Target, a Fis family transcriptional regulator from Gammaproteobacteria: MRKNDKKLDNSIRIQLTEVCDYALDHTQGFLWLTHTVDYKRFPNSLAVRCVFTADSLAAAIQETPLNQLIKDKLSTAGINIQFTQIQYTPEKIN

Starting nanobody, numbered sequentially along the chain: QLQLVESGGGLVQAGGSMRLSCAASRNVEFFYVGWHRQAPGKQRELVAKILGDSTDYADSVKGRFTISRDNTKNTVYLQMNSLKVEDTAVYYCAAELRGRYRDYWGQGTQVTVSS

Here is the predicted structure of the unmutated complex.
């Protein structure tokens, strides 16, 4: 990982940590989130996956309760993404 | 927000047993929950961790320590058997959400193993 990529990754992690802290307390059905990124195609390659309970997933997909918060938090670090880069999924067994 | 409170530490003779408890303020099923320890002058080290039914242990405690959980009490336990003087440390409970963004830590509980 290049020096600048590590710096960007740390920035992403700081902002998404704040999203997790909010969601654990305020977002029904939220379990955890993760991100993937290919720094050769950044920022368009940044994908955020929000994991919800099966019971709450349909509502989460419809209402996208974390989309604006994620976009706003990443924007404070100079990282601008589209809502299409945020996905809502159920828990997977792995 | 997640809070963790350790209990069960104290003084025990070598060869003895002790069980530590880590009470969580919410369900931790989707967290990696682990026990770490720090002896004076040493770096903090992972002792055991649990996620779902999967457990992992440091080599120095394998066969002697068992991590387990009771989801009805939001509590994770560390059963410590065949204790050695080298196990003397402050034991910390830690939890990490599966995305690995933030660790939550308890205040620690002292375990002292006397010869």
């Amino acid at each position: 990982m290049r020096k600048n990529d590590k710096k960007l990754d740390n920035s992403i992690r700081i902002q998404l940590t704040e999203v997790c802290d909010y969601a654990l307390d305020h977002t029904q059905g939220f379990l955890w989130l993760t991100h993937t990124v290919d720094y050769k195609r950044f920022p368009n390659s940044l994908a955020v996956r929000c994991v919800f309970t099966a019971d709450s997933l349909a509502a989460a997909i419809q209402e996208t309760p974390l989309n604006q918060l994620i976009k706003d938090k990443l924007s404070t670090a100079g990282i601008n993404i589209q809502f299409t880069q945020i996905q809502y999924t159920p828990e997977k067994i792995n | 927000q997640l809070q963790l409170v350790e209990s069960g530490g104290g003084l025990v003779q070598a060869g003895g047993s002790m069980r530590l408890s880590c009470a969580a303020s919410r369900n931790v099923e989707f967290f990696y929950v682990g026990w770490h320890r720090q002896a004076p002058g040493k770096q903090r080290e992972l002792v055991a961790k649990i996620l779902g039914d999967s457990t992992d242990y440091a080599d120095s405690v394998k066969g002697r320590f068992t991590i387990s959980r009771d989801n009805t009490k939001n509590t994770v336990y560390l059963q410590m058997n065949s204790l050695k003087v080298e196990d003397t440390a402050v034991y910390y409970c830690a939890a990490e959400l599966r995305g690995r963004y933030r660790d939550y830590w308890g205040q620690g509980t002292q375990v002292t193993v006397s010869s």

Every structure and binding outcome here comes from computation, not from experiment.

## Mutant 1: G99L

Q: What is the verdict on G99L against the template, the best design so far: tighter, looser or the same binding?

A: Far looser, by prediction. G99 in the binder's CDR3 grazes target R13, W32 and L33, and with leucine there the binder cannot be placed reliably. This spot may lack room for a large side chain, or the loop may need a backbone shape that glycine allows. G99 stays.

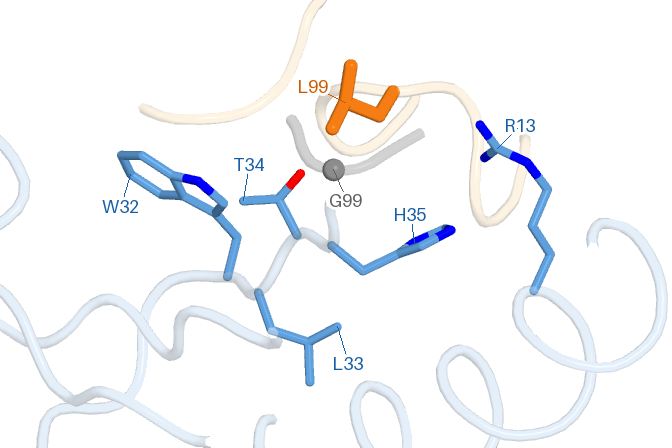
G99L beside target R13 and W32 to H35, with the old side chain gray, the new one orange and target residues blue. Here and below, any dashes link polar atoms that lie close in one sampled model; the text counts only contacts that most of the models share.

## Mutant 2: F31W

Q: Before F31W goes on an order sheet, is it predicted to hurt binding?

A: No, it is essentially neutral. Either ring at this CDR1 position rests against target L24, so the larger indole finds no new partner. Elsewhere, binder Y104 loses its hydrogen bond to target D21. The template keeps F31.

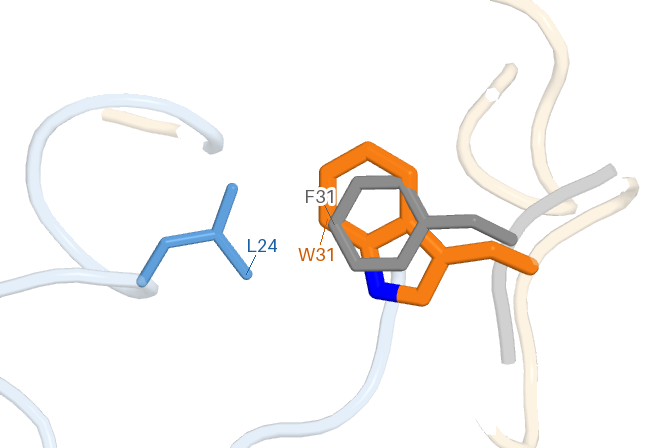
F31W beside target L24.

## Mutant 3: F30Y/L97T/R100K

Q: What is the expected binding outcome of F30Y/L97T/R100K relative to the template?

A: Likely improved. Binder Y30 keeps phenylalanine's contacts with target L31, W32 and E91. The smaller T97 only brushes target C20, L24 and W32, where leucine packs, and binder Y101 loses its contact with C20. K100 makes a backbone hydrogen bond to target R13, which arginine hardly touches. That bond may offset the lost packing, but no single swap can take the credit. All three enter the template.

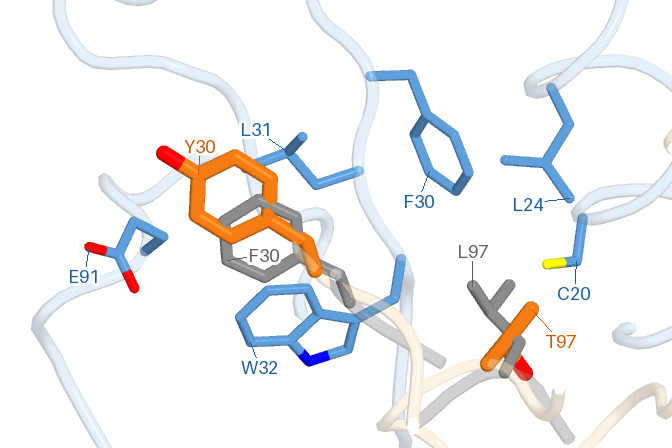
F30Y and L97T near target C20, L24, L31, W32 and E91.

## Mutant 4: Y101I

Q: Does Y101I favour or disfavour binding?

A: It strongly disfavours predicted binding. Binder Y101 lies across the target's helix (R13, L16, T17) and strand (L33, T34, H35), hydrogen bonding to both the backbone and side chain of H35. Isoleucine keeps only the packing against L16 and L33 and a backbone bond to T17. Short, branched and nonpolar, it seems unable to span the site. Y101 stays.

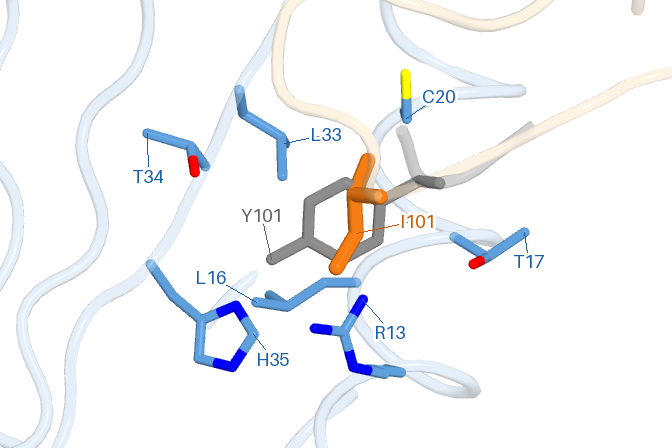
Y101I among target R13, L16, T17, C20 and L33 to H35.

## Mutant 5: T97S/R98S/Y101F

Q: True or false: T97S/R98S/Y101F would boost affinity.

A: False; predicted affinity drops steeply, and no dependable complex emerges. In the template, binder R98 leans on target W32 and forms a salt bridge with E91, a role for which serine has neither the length nor the charge. The binder also gives up a hydroxyl at 101 and a methyl at 97, so the blame cannot be divided. None is kept.

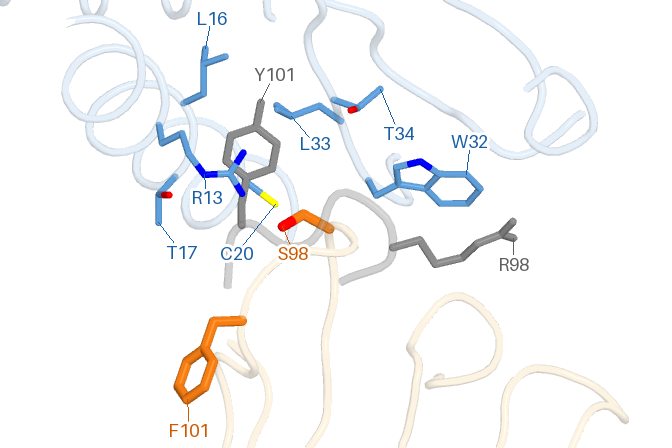
Y101F and R98S laid onto the template's pose, near target R13, L16, T17 and W32 to T34.

## Mutant 6: T97P

Q: Is T97P expected to enhance or reduce affinity?

A: It is expected to reduce it. Proline packs against target C20, whereas threonine only skims C20, L24 and W32, so the contacts do not explain the loss. Proline's rigid ring and missing backbone NH may disturb CDR3. T97 stays.

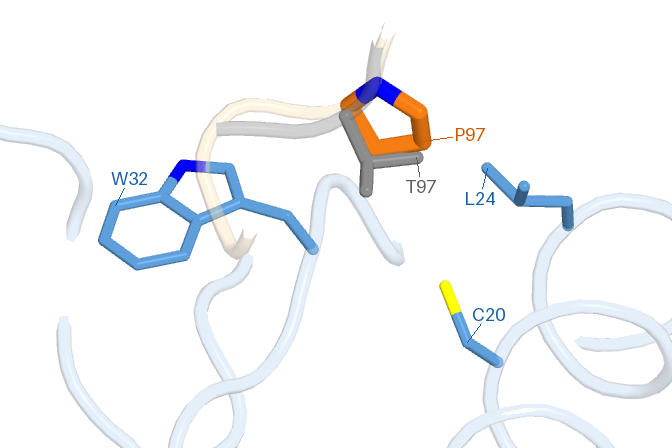
T97P beside target C20, L24 and W32.

## Mutant 7: F31W

Q: On the present template, does F31W give tighter, looser or the same binding?

A: Tighter, as modelled. Tryptophan sits against target L24 just as phenylalanine does, and binder T97 now packs there too. The same swap is neutral in mutant 2, before F30Y/L97T/R100K, so its value depends on its surroundings. Perhaps the larger ring fits better beside a smaller residue at 97. W31 joins the template.

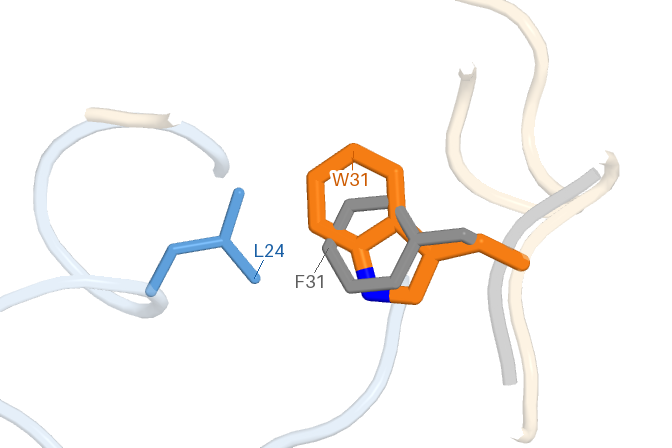
F31W next to target L24.

## Mutant 8: Y104R

Q: Would Y104R hurt binding to the target?

A: Yes, predicted binding suffers badly. Binder Y104's hydrogen bond to target D21 becomes a salt bridge, while binder T97 loses its packing against target L24. A salt bridge sounds attractive, but binder R102 already pairs with D21, and a second arginine may crowd positive charge around it. Y104 stays.

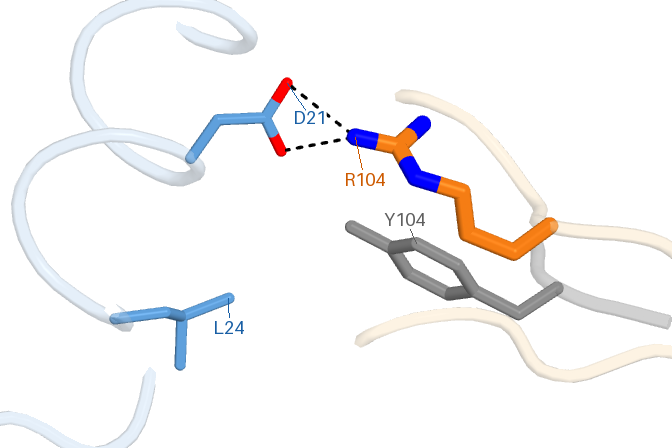
Y104R beside target D21 and L24.

## Mutant 9: R26Y

Q: How is R26Y expected to bind relative to the template?

A: Likely less well. R26 in CDR1 lies against target L24 and hydrogen bonds to its backbone. Tyrosine merely grazes target L24 and D25, and binder T97 also stops packing against L24. A stiff ring probably cannot follow the path of arginine's long, flexible chain. R26 stays.

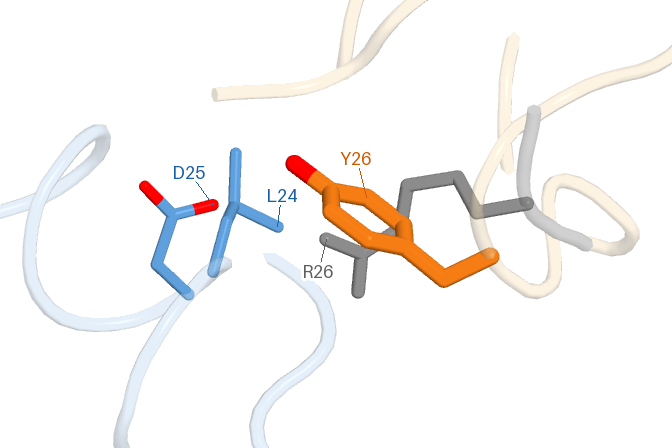
R26Y beside target L24 and D25.

## Mutant 10: L51E/S54R/T97P

Q: Does L51E/S54R/T97P work for or against binding?

A: Heavily against it in the prediction, which settles on no trustworthy arrangement. Binder L51 and S54 in CDR2 have no steady target contact in the template, while T97 packs against target L24. Proline is already unfavourable alone in mutant 6, but the two new charges may also contribute. The template is unchanged.

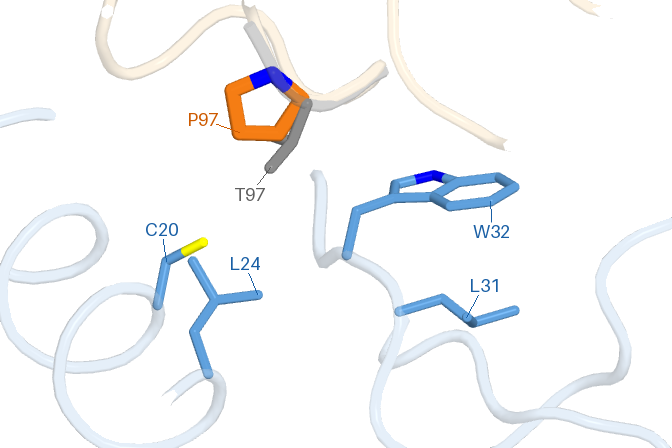
T97P near target C20, L24, L31 and W32.

## Mutant 11: Y101F

Q: True or false: Y101F would raise the binder's affinity.

A: False; computed affinity falls sharply. Phenylalanine packs against the same target helix and strand residues as tyrosine, but the hydrogen bonds to target H35 vanish. Binder Y30 gains contact with target W32, and binder T97 loses contact with target L24. Since the swap removes only a hydroxyl, its bonds to H35 appear central. Y101 stays.

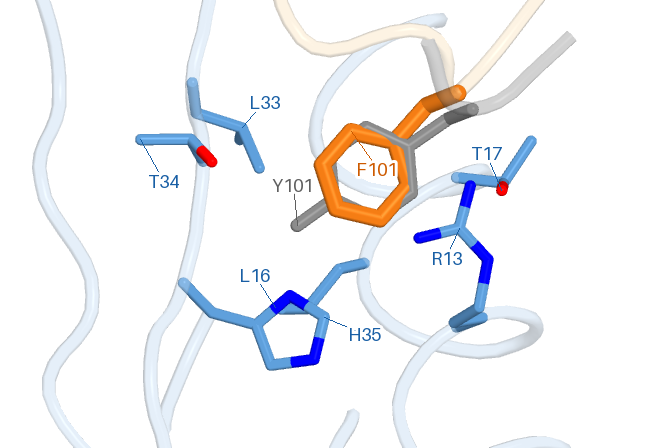
Y101F among target R13, L16, T17 and L33 to H35.

## Mutant 12: Y32I

Q: Should we expect Y32I to be affinity-enhancing or affinity-reducing?

A: It is expected to be enhancing. Neither side chain at binder position 32 makes lasting contact with the target, but binder T97 gains packing against target W32. The effect is probably indirect, with isoleucine perhaps helping CDR3 settle against the target's strand. I32 joins the template.

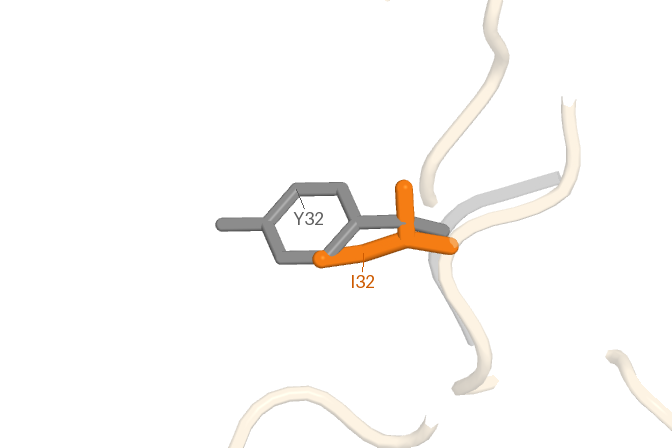
Y32I, with no target residue close enough to be drawn.

## Mutant 13: W31F

Q: What is the verdict on W31F: tighter, looser or the same?

A: Much looser, by prediction. Phenylalanine still meets target L24, but binder T97 loses its packing against target L24 and W32, and binder R98 loses its contact with target I93. In this template the larger ring seems to support the neighbouring CDR3 contacts. W31 stays.

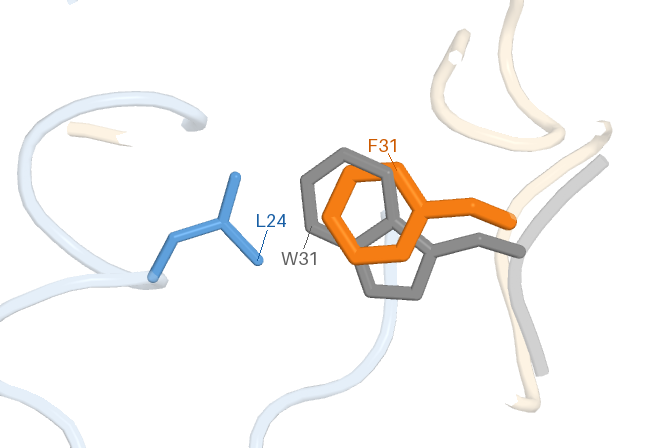
W31F beside target L24.

## Mutant 14: Y30F

Q: Before ordering Y30F, should we expect any harm to binding?

A: No, it is predicted to be essentially neutral. Both rings rest against target L31 and E91. Phenylalanine also reaches target I93, while binder R98 loses that contact. The hydroxyl appears dispensable here, unlike the one at binder position 101. With no clear gain, the template keeps Y30.

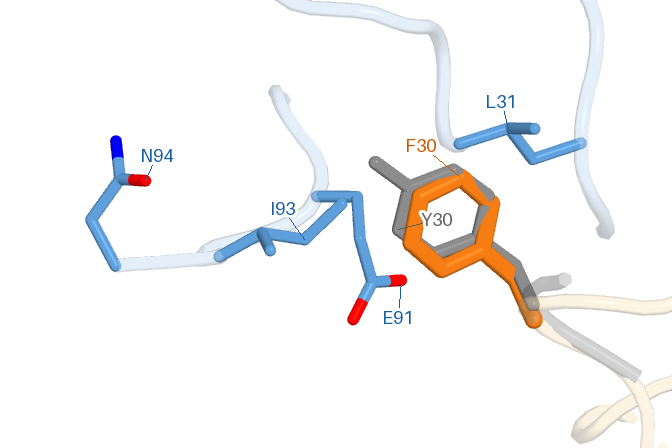
Y30F near target L31, E91, I93 and N94.

## Mutant 15: R26I

Q: What binding outcome is expected for R26I relative to the template?

A: Likely much impaired. Isoleucine loses both arginine's packing against target L24 and the hydrogen bond to that residue's backbone. Binder T97 also lets go of target L24 and W32, and binder L51 of target I93. Together with R26Y, this suggests that the position needs arginine's reach and polar tip. R26 stays.

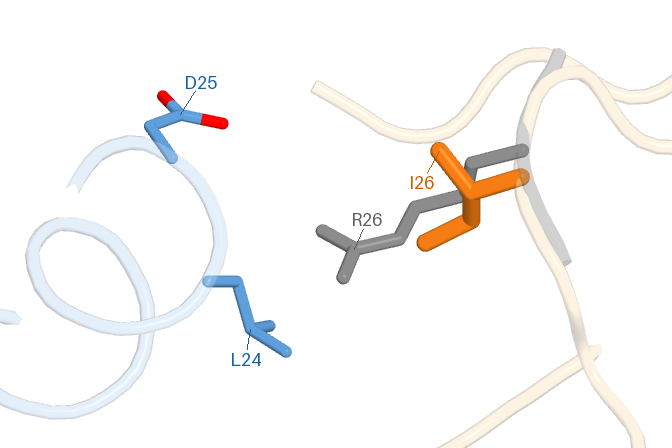
R26I beside target L24 and D25.

## Mutant 16: Y104T

Q: Is Y104T favourable or unfavourable for binding?

A: It is computed to be very unfavourable, and the binder finds no convincing placement. Threonine keeps a hydroxyl but is probably too short to reproduce tyrosine's hydrogen bond to target D21. Since arginine also fares poorly, the ring itself may matter. Y104 stays.

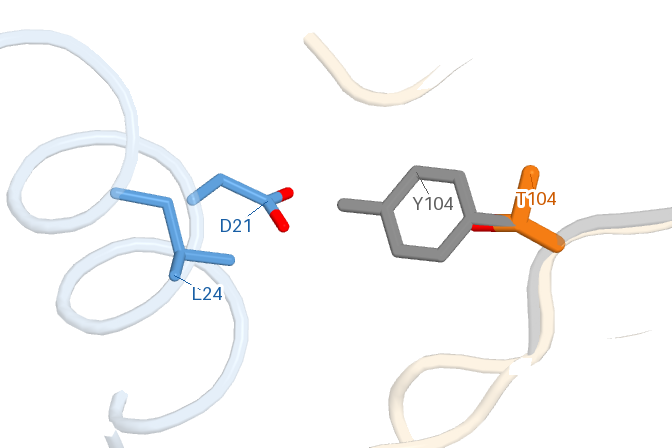
Y104T laid onto the template's pose, beside target D21 and L24.

## Mutant 17: W31F/G52D/D53G

Q: True or false: W31F/G52D/D53G would boost affinity.

A: False; modelled affinity goes far down. F31 still meets target L24, but the two CDR2 positions lose their faint contacts around target I93 and N94. Packing also disappears between binder L51 and target I93, and between binder T97 and target L24 and W32. W31F alone is very costly in mutant 13, so the part played by the CDR2 swaps is unclear. None is kept.

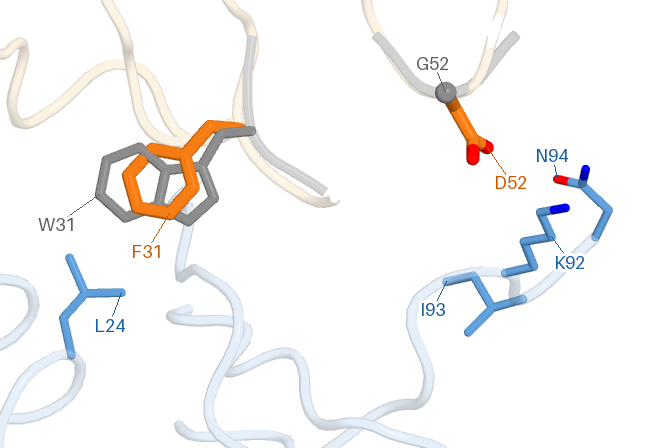
W31F and G52D near target L24, K92, I93 and N94.

## Mutant 18: G99Y

Q: Is G99Y expected to enhance or reduce affinity?

A: It is expected to reduce it greatly. Glycine lies lightly against target R13, W32 and L33, and tyrosine, like leucine, leaves the complex without a reliable structure. Both results fit a cramped site or a turn that depends on glycine's flexibility. G99 stays.

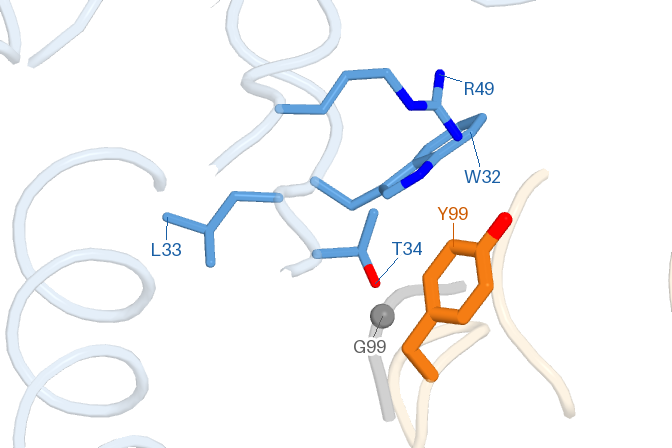
G99Y near target W32, L33, T34 and R49.

## Mutant 19: Y30F/R98L/G99Y

Q: Does Y30F/R98L/G99Y make binding tighter, looser or the same?

A: Far looser in the prediction, with no credible bound arrangement. Alone, Y30F is neutral and G99Y is severely damaging, so G99Y could suffice. Leucine at binder position 98 cannot form arginine's salt bridge with target E91, but that cost is not isolated. The template is unchanged.

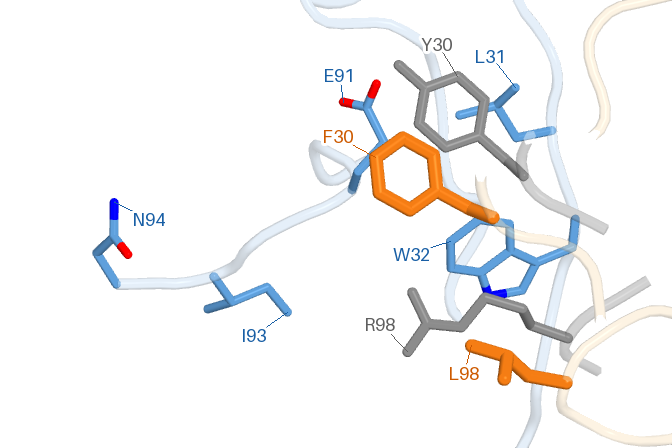
Y30F and R98L near target L31, W32, E91, I93 and N94.

## What this target wants

The best design is mutant 12, which carries F30Y/F31W/Y32I/L97T/R100K. It is predicted to bind far better than the starting nanobody, and its interface is modelled with confidence.

Final sequence: QLQLVESGGGLVQAGGSMRLSCAASRNVEYWIVGWHRQAPGKQRELVAKILGDSTDYADSVKGRFTISRDNTKNTVYLQMNSLKVEDTAVYYCAAETRGKYRDYWGQGTQVTVSS

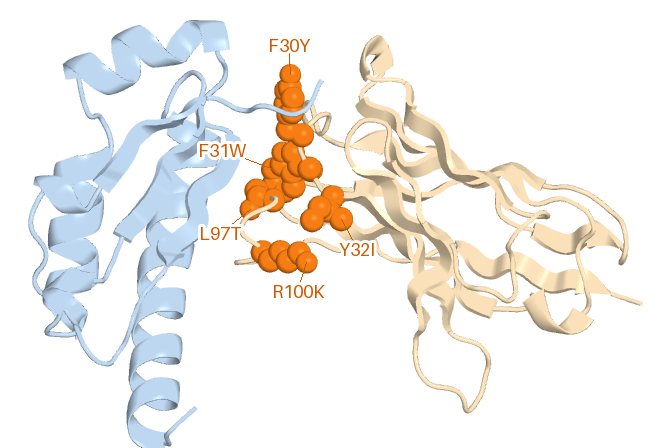
The final complex, with the target pale blue, the binder pale orange and side chains that differ from the start as orange spheres.

The predictions favour a CDR3 that spans the target's helix and strand. They call for tyrosine at binder position 101, with a ring for packing and a hydroxyl for target H35, and for glycine at 99. Tyrosine is also preferred at 104, facing target D21. Binder R98 and R102 form salt bridges with target E91 and D21 respectively, although R98 is swapped only alongside other residues and R102 is untested. T97 and K100 are favoured as part of a group with Y30.

In CDR1, the predictions favour arginine at 26 and, in the later templates, tryptophan at 31, both gathered with T97 around target L24. Binder position 30 accepts phenylalanine or tyrosine, and isoleucine at 32 helps without a steady target contact.

The predictions argue against bulk at binder position 99, proline at 97, and swaps that give up the hydrogen bonds of R26, Y101 or Y104, even where a salt bridge is offered in exchange.